Nanobody mutations at the surface of a Bacteroidota nucleotidyl transferase

The target was a polymerase nucleotidyl transferase domain-containing protein from Bacteroidota, and the sequence used may be one domain of it.

Target sequence: MIGKELANNIIEVLLPYMPSKIGIFGSYARNENKEGSDLDILISLKKPISLLKLVQLQQTLTDDLGIPVDLVTENSLKNPRLKQFIYHDLVTIYNEEE

Starting nanobody: QVQLQESGGGLVQAGDSLRLSCTTSGSTFRFLFEGWFRQAPGEEREFGASIFSDGSTKYADSVKGRFTISRDNAKNTVYLQMNSLKAEDTAVYYCAAVPEYEDGRRPKSAYWGQGTQVTVSS

In silico complex, binder last:
């Protein structure tokens, strides 16, 4: 189960980038995470950011949370099977739906 | 039915100061994030400044040292003090507020004000 404190910390770091959606997938979303597991985060952005900026943001999240973070943008998901797999587990923590 | 109302925009000359206000009404939420974004003509909306529930602040590089965000919880108002204004600060300024995440509930989005115009002439 994703805790309120973890979710809020993720949202705080990402909000300046104006995401339309933030979600958690993988082992953390399934409550199967172990010591050393990556925290898998899917972010949907209104405007794409550079790979360098993405890596910087991933590192900021890792530093702030003390957990290895794998930050994936929705734009980077080209493989339909991978995309379907991610969305099956996805726990949405922020959604700018109208 | 949360509503955000900006005020304080206007036309000023380069080097002048302005203070923007954002008052929240109808809110029963604790806000994780309150901040200011801006949108210049023909550009995408961009981050300016934010204040978080713990009182910490964050600023875009383009405004650091010139802009200061603050909050008066008694008045449910967030202020953006803008000093040493430049022509490139000309934009519509939007305030935004994001409630804290609540586990087991539909995730919330940002609430936005209608925006206030700031025009800086040389």
């Amino acid at each position: 189960m994703i805790g309120k404190e973890l979710a809020n910390n993720i949202i705080e770091v990402l909000l300046p980038y104006m995401p339309s959606k933030i979600g958690i997938f993988g082992s953390y979303a399934r409550n199967e995470n172990k010591e050393g597991s990556d925290l898998d985060i899917l972010i949907s952005l209104k405007k794409p950011i550079s790979l360098l900026k993405l890596v910087q943001l991933q590192q900021t999240l890792t530093d702030d949370l003390g957990i290895p973070v794998d930050l994936v943008t929705e734009n980077s998901l080209k493989n339909p099977r991978l995309k379907q797999f991610i969305y099956h587990d996805l726990v949405t923590i922020y959604n700018e739906e109208e | 039915q949360v509503q955000l109302q900006e005020s304080g925009g206007g036309l000023v000359q380069a080097g002048d100061s302005l203070r923007l206000s954002c008052t929240t009404s109808g809110s029963t939420f604790r806000f994780l994030f309150e901040g200011w974004f801006r949108q210049a003509p023909g550009e995408e909306r961009e981050f300016g400044a934010s204040i978080f529930s713990d009182g910490s602040t964050k600023y875009a590089d383009s405004v650091k040292g010139r802009f200061t965000i603050s909050r008066d919880n008694a008045k449910n108002t967030v202020y953006l003090q803008m000093n040493s204004l430049k022509a490139e600060d000309t934009a519509v300024y939007y305030c935004a507020a994001v409630p804290e995440y609540e586990d087991g509930r539909r995730p919330k989005s940002a609430y936005w004000g209608q925006g206030t115009q700031v025009t800086v002439s040389s």

The site combined the target's N-terminal helix, from Lys4 to Pro16, with a strand from Val91 to Asn95, the acidic tail after it and nearby loops. The nanobody's CDR1 and CDR2 loops met the helix, its CDR3 loop reached both helix and strand, and its framework touched the target's Pro16, Met18 and Lys47. Residues are numbered sequentially along each chain, not by an antibody scheme.

All structures and binding outcomes here were computed, not measured. Each design was made from the best one so far, called the parent, and compared with it.

The first design carried Y101G. In CDR3, Tyr101 had rested on the target's Ala7 and Ile93, with a backbone hydrogen bond to Asn8. The calculation strongly disfavored the change and gave no reliable binding arrangement. The ring had spanned helix and strand, a link that glycine probably could not replace.

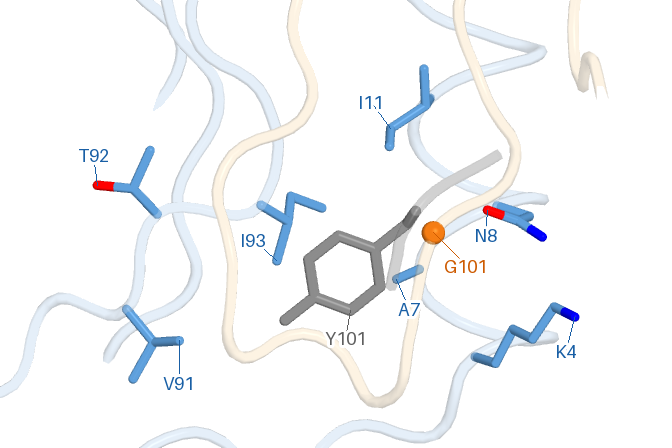
Y101G near the target's Ala7, Asn8 and Ile93, with the old side chain in gray, the new one in orange and target residues in blue. In every panel, a dashed line is a polar contact in that particular model; only those that persist from model to model count as bonds in the text.

L32Y+Y101E changed the same tyrosine along with CDR1's Leu32, which lay against the target's Asn8, Ile11 and Glu12. This pair was heavily disfavored, and the nanobody could not be placed with confidence. A charge beside Ala7 and Ile93 may have been costly, though the added bulk at position 32 could also have contributed.

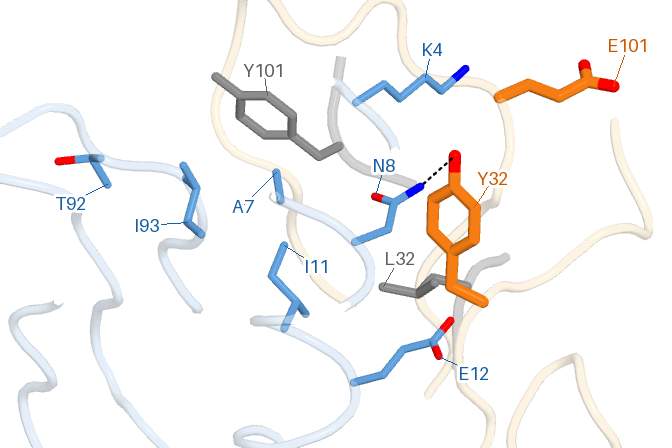
L32Y+Y101E beside the target's Ala7, Asn8, Ile11, Glu12 and Ile93.

S109P replaced a CDR3 serine that touched the target's Glu96. The calculation favored it, and it became the parent. Pro109 lay farther along the target's tail, on Glu97 and Glu98, while the binder's Asp103 gained a hydrogen bond to the backbone of Lys4. Proline restricts backbone rotation, so it may have steadied CDR3 in a useful shape.

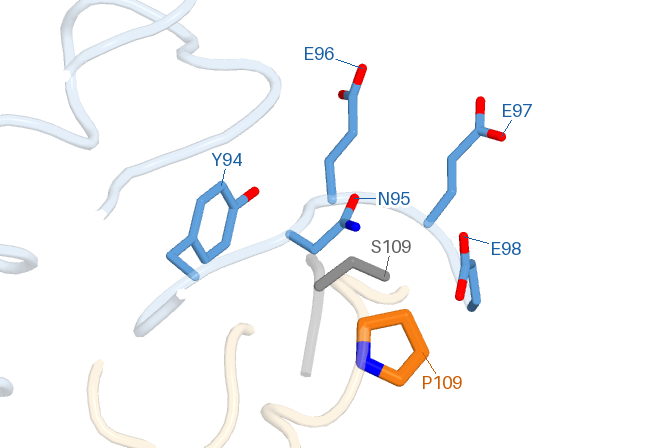
S109P beside the target's Glu96, Glu97 and Glu98.

In Y101G+P107H, the tyrosine spanning helix and strand was changed together with Pro107, which sat on the target's Thr92, Ile93 and Tyr94. The design was disfavored by a wide margin, with no dependable model of the complex. Y101G alone had done the same earlier, so little could be inferred about histidine.

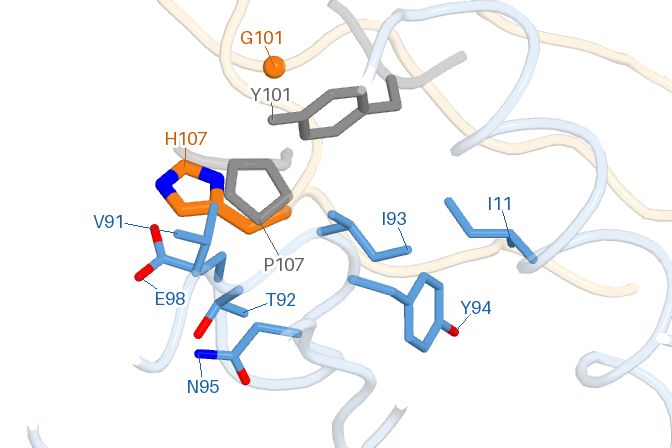
Y101G+P107H near the target's Thr92, Ile93 and Tyr94.

Next came E34M+F52S+K58E+Y101G. The binder's Glu34 had no regular partner, Phe52 leaned on the target's Glu12, Lys58 grazed Glu12, Val13 and Pro16, and Tyr101 still met Ala7, Asn8 and Ile93. The calculation strongly disfavored the set and left its placement uncertain. Losing Tyr101 could again have been enough, which obscured the other mutations' effects.

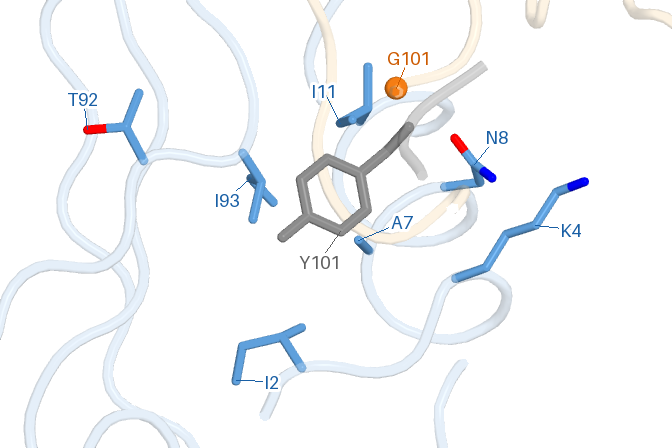
Y101G, with the variant laid onto the earlier design's pose, near the target's Ala7, Asn8 and Ile93.

K108H+A110I altered the end of CDR3. Lys108 had only brushed the target's Asn95, whereas Ala110 touched Tyr94 and Glu96 and hydrogen-bonded to Glu96, backbone to backbone. The result was sharply disfavored. His108 found no lasting partner, and Ile110 landed on a different patch, the target's Val55 and Gln58. The branched isoleucine may have fitted poorly at the original site.

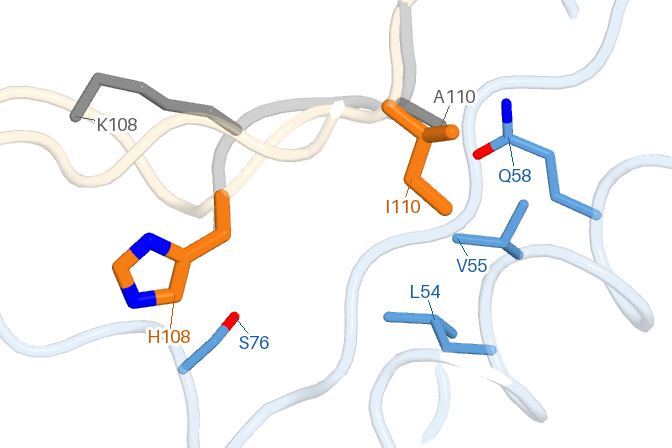
K108H+A110I, with the old binder laid onto the new pose, near the target's Val55 and Gln58.

F52Y+D103P changed CDR2's Phe52, on the target's Glu12, and CDR3's Asp103, which touched Gly3 and Lys4 and bonded to the Lys4 backbone. The pair was favored by the calculation and carried forward. Tyr52 kept its packing and added a hydrogen bond to the Glu12 backbone, plausibly through its hydroxyl. Pro103 settled on the target's Met1 and Lys4, and the neighboring Glu102 formed a salt bridge with Lys4. Either mutation could have supplied the gain.

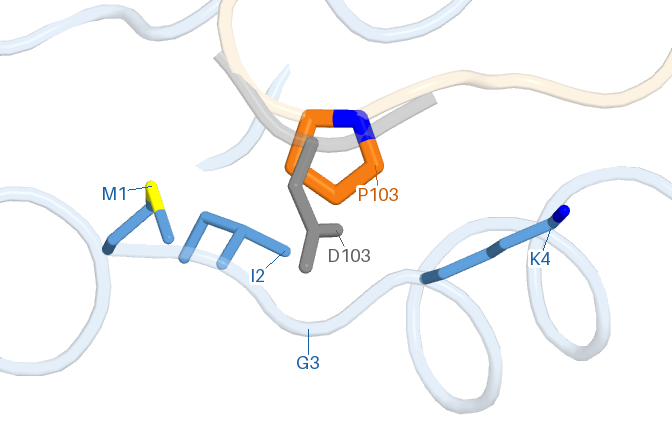
D103P beside the target's Met1, Gly3 and Lys4.

S53K+K58L+E102S+K108A followed. In CDR2, Ser53 skimmed the target's Glu12 and Lys58 lay on Pro16; in CDR3, Glu102 paired with Lys4 and Lys108 brushed Asn95. The calculation favored this combination, making it the new parent. Lys53 and Ser102 had no consistent partners, while Leu58 gave Pro16 a nonpolar neighbor. Ala108 formed backbone hydrogen bonds with the target's Ile93 and Asn95, and Pro107 extended its contact to Asn95 and Glu98. Closer pairing with the strand may have outweighed the lost salt bridge, although no mutation was tested alone.

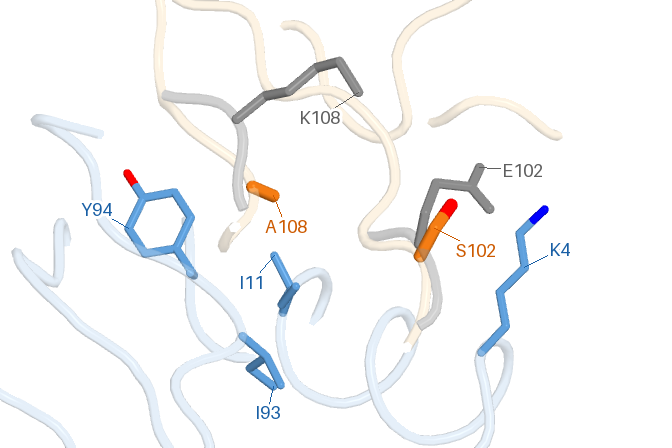
E102S and K108A near the target's Lys4, Ile93 and Tyr94.

E100D+P103D+P109A+A110I ranged across CDR3. Glu100 had formed a salt bridge with the target's Lys4 and touched Asn8, Pro103 lay on Met1 and Lys4, Pro109 on Glu98, and Ala110 on Tyr94 and Glu96. The design was strongly disfavored. Asp100 kept the salt bridge and Ala109 still reached Glu98, but Asp103 lost steady contact, and Ile110 packed without the backbone bond to Glu96. That missing bond and a loop with fewer prolines were both plausible causes.

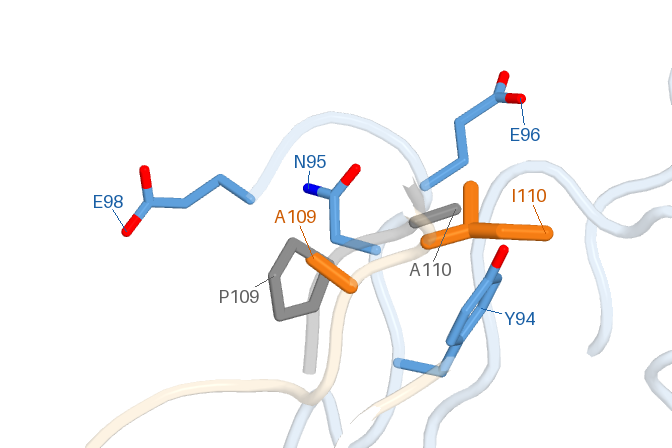
P109A and A110I beside the target's Tyr94, Glu96 and Glu98.

Y101D+A108N replaced the tyrosine over the target's Ala7 and Ile93 and the alanine bonded to Ile93 and Asn95. The calculation heavily disfavored them. Asp101 only grazed Lys4, Asn108 made glancing contacts without the backbone bonds, and the binder's Glu100 lost its salt bridge. CDR3 seemed to have loosened from helix and strand together.

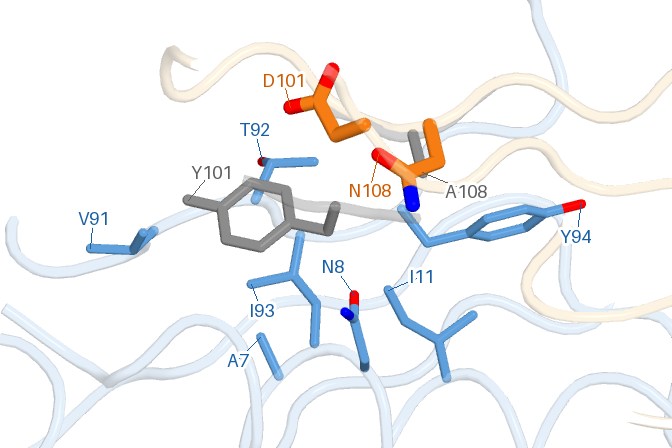
Y101D+A108N near the target's Ala7, Asn8, Ile93 and Tyr94.

V98L added one carbon to the binder's Val98, which sat against the target's Leu15 and Tyr94. It was disfavored by a large margin. Leucine reached the same partners, but the binder's Pro107 lost Asn95 and Glu98, and framework Glu44 lost Lys47. The local contacts did not explain the drop; perhaps the longer side chain shifted the whole nanobody.

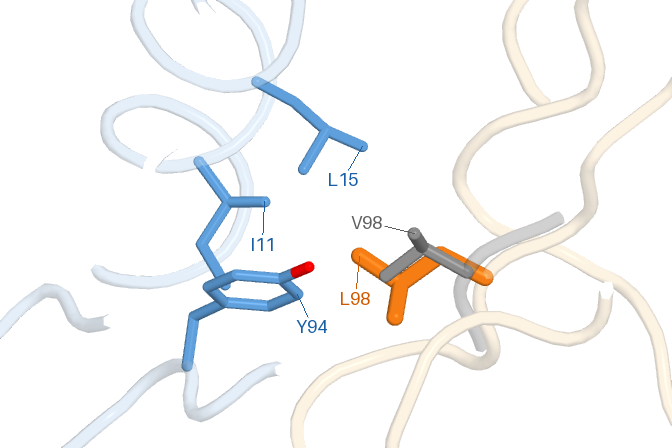
V98L beside the target's Ile11, Leu15 and Tyr94.

P103G+P109A exchanged the prolines resting on the target's Met1 and Lys4 and on its Glu98. The calculation disfavored this design. Gly103 and Ala109 made only fleeting contacts, the binder's Glu100 lost its salt bridge to Lys4, and Arg106 left the target's Glu98. A more flexible CDR3 would fit these scattered losses.

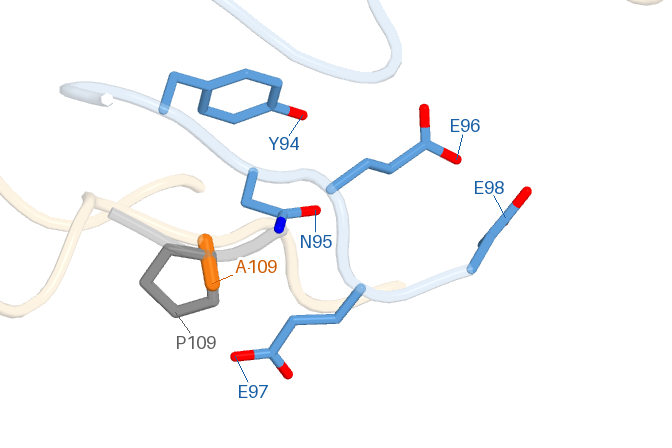
P109A beside the target's Tyr94, Asn95 and Glu98.

L32I+P107K changed the leucine on the target's Asn8, Ile11 and Glu12 and the proline lying along Thr92 to Asn95 and Glu98. The pair was strongly disfavored by the calculation. Ile32 kept the same partners, whereas Lys107 merely brushed Asn95. Lost packing on the strand was the likelier cause, though it was not isolated.

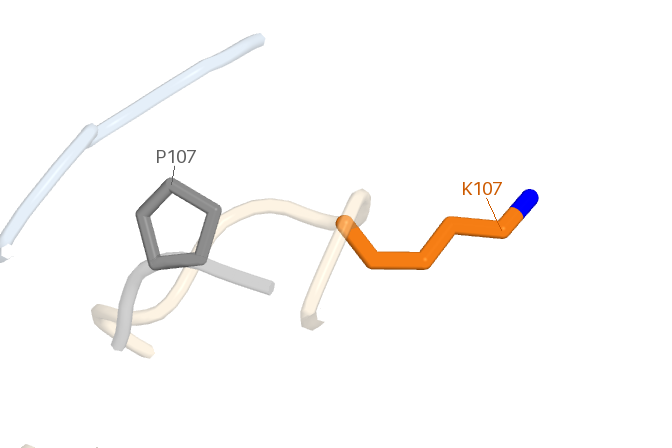
P107K, with the old binder laid onto the new pose and no target residue close enough to be drawn.

With Y101G+P109V, the tyrosine on the target's Ala7 and Ile93 was changed along with the proline on Glu98. The design was disfavored, though less severely than earlier ones containing Y101G. Gly101 scarcely touched Lys4, and Val109 moved to the target's Glu97. The binder's Pro103 gained contact with Ile2 and Ala7, and Glu100 hydrogen-bonded to Asn8, perhaps partly making up for the missing ring.

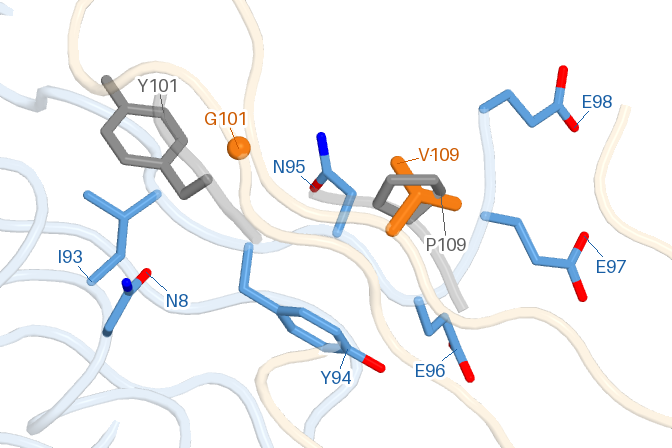
Y101G+P109V near the target's Asn8, Ile93, Glu97 and Glu98.

F33Q put a polar side chain in place of CDR1's Phe33, which covered the target's Leu15 and Pro16. The calculation strongly disfavored it and produced no trustworthy placement. Glutamine was probably a poor substitute for an aromatic ring on this hydrophobic end of the helix.

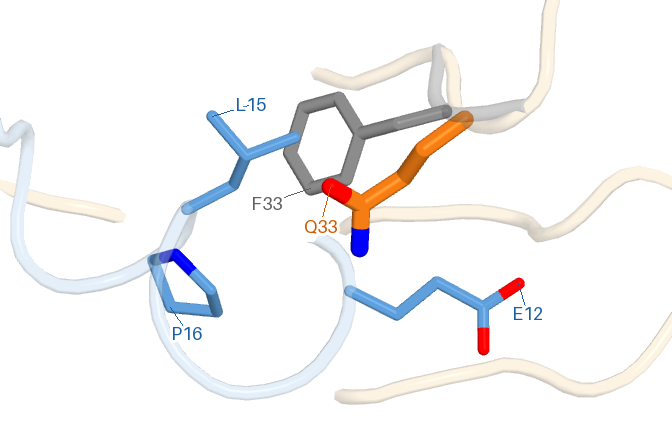
F33Q, with the variant laid onto the earlier design's pose, near the target's Glu12, Leu15 and Pro16.

E100D+P103G+A108R+A110I changed two CDR3 residues that met the target's Lys4 and two whose backbones bonded to Ile93, Asn95 and Glu96. This set was heavily disfavored. Asp100 kept the salt bridge, and Arg108 kept its backbone bonds while reaching the target's Asn8 and Ile11. However, Gly103 lost steady contact, Ile110 lacked the Glu96 bond, and Tyr101 lost Ala7 and Asn8. The arginine may have crowded the tyrosine, but the causes could not be separated.

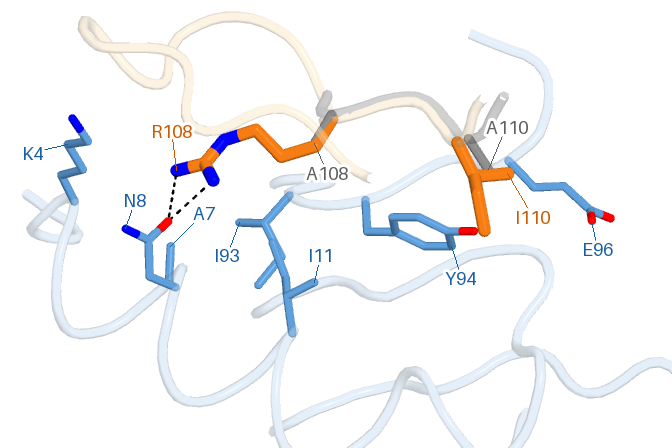
A108R and A110I near the target's Asn8, Ile11, Ile93, Tyr94 and Glu96.

Y52F+P103D+A108G+P109S replaced the tyrosine bonded to the target's Glu12, the prolines on Lys4 and Glu98, and the alanine paired with the strand. Together they were sharply disfavored. Phe52 packed without the hydrogen bond, Asp103 had no regular partner, and Ser109 only skimmed the target. Gly108 retained its backbone bonds, but the unchanged Ala110 lost its bond to Glu96, suggesting that the more flexible loop had frayed at that end.

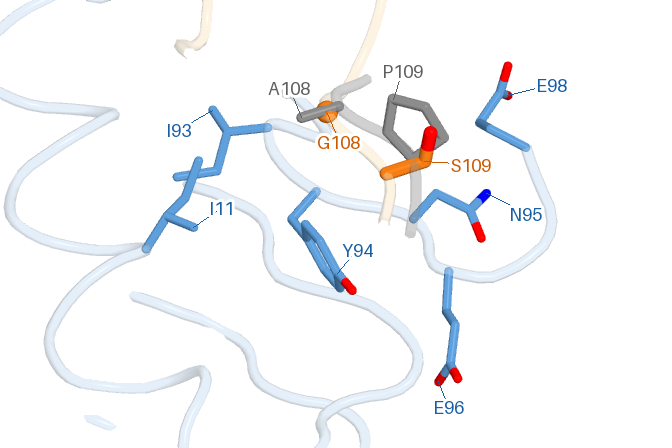
A108G and P109S beside the target's Ile93, Asn95, Glu96 and Glu98.

P107L altered only the proline that lay on the target's Thr92 to Asn95 and Glu98. The calculation strongly disfavored it. Leucine still touched Thr92, Ile93 and Tyr94 but not Asn95 or Glu98, and the binder's Ala108 lost its backbone bond to Asn95. Hydrophobicity alone seemed insufficient; proline's shape probably helped align its neighbor with the strand.

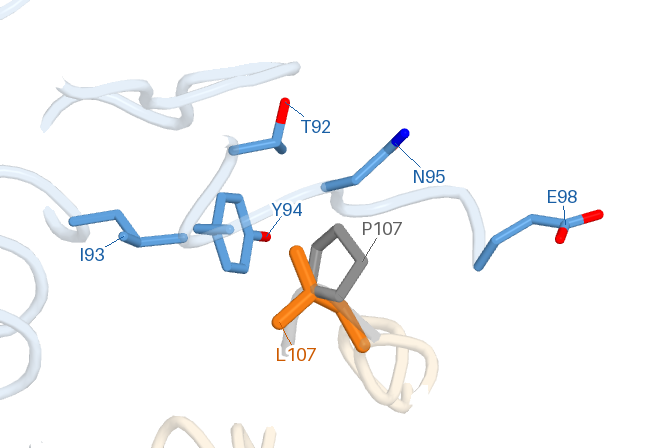
P107L beside the target's Thr92, Ile93, Tyr94, Asn95 and Glu98.

The best design overall carried F52Y+S53K+K58L+E102S+D103P+K108A+S109P. The calculation favored it far above the starting nanobody, and its predicted interface was confident.

Final nanobody: QVQLQESGGGLVQAGDSLRLSCTTSGSTFRFLFEGWFRQAPGEEREFGASIYKDGSTLYADSVKGRFTISRDNAKNTVYLQMNSLKAEDTAVYYCAAVPEYSPGRRPAPAYWGQGTQVTVSS

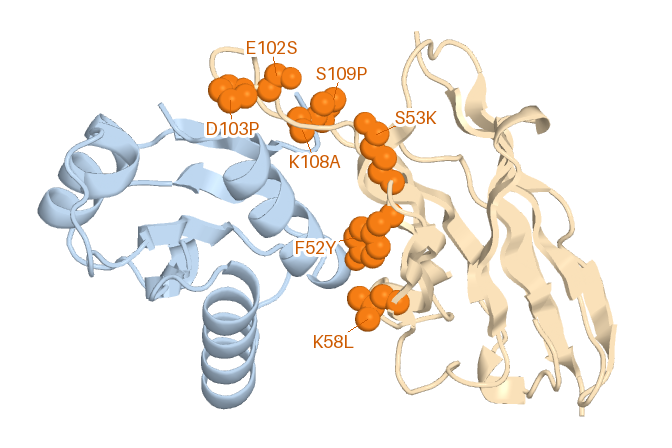
The final complex, with the target in pale blue, the binder in pale orange and side chains that differ from the start as orange spheres.

Against this target, the predictions favored a binder that covered the helix while pairing its CDR3 backbone with the strand and tail. Single mutations gave the clearest evidence. They supported aromatic Phe33 on the target's Leu15 and Pro16, compact Val98 against Leu15 and Tyr94, Tyr101 across Ala7 and Ile93, Pro107 along the strand and Pro109 at the tail.

With less certainty, the predictions favored Tyr52 bonded to the target's Glu12, Leu58 on Pro16, Pro103 by the N-terminus and an acidic residue at position 100 facing Lys4. Alanines at binder positions 108 and 110 suited backbone bonding to the target's Ile93, Asn95 and Glu96, although glycine and arginine also made those bonds at 108. The changes to avoid, by these predictions, were removing the rings at 33 or 101, enlarging the side chain at 98, replacing the CDR3 prolines and probably placing isoleucine at 110, which lacked the Glu96 bond in every design that carried it.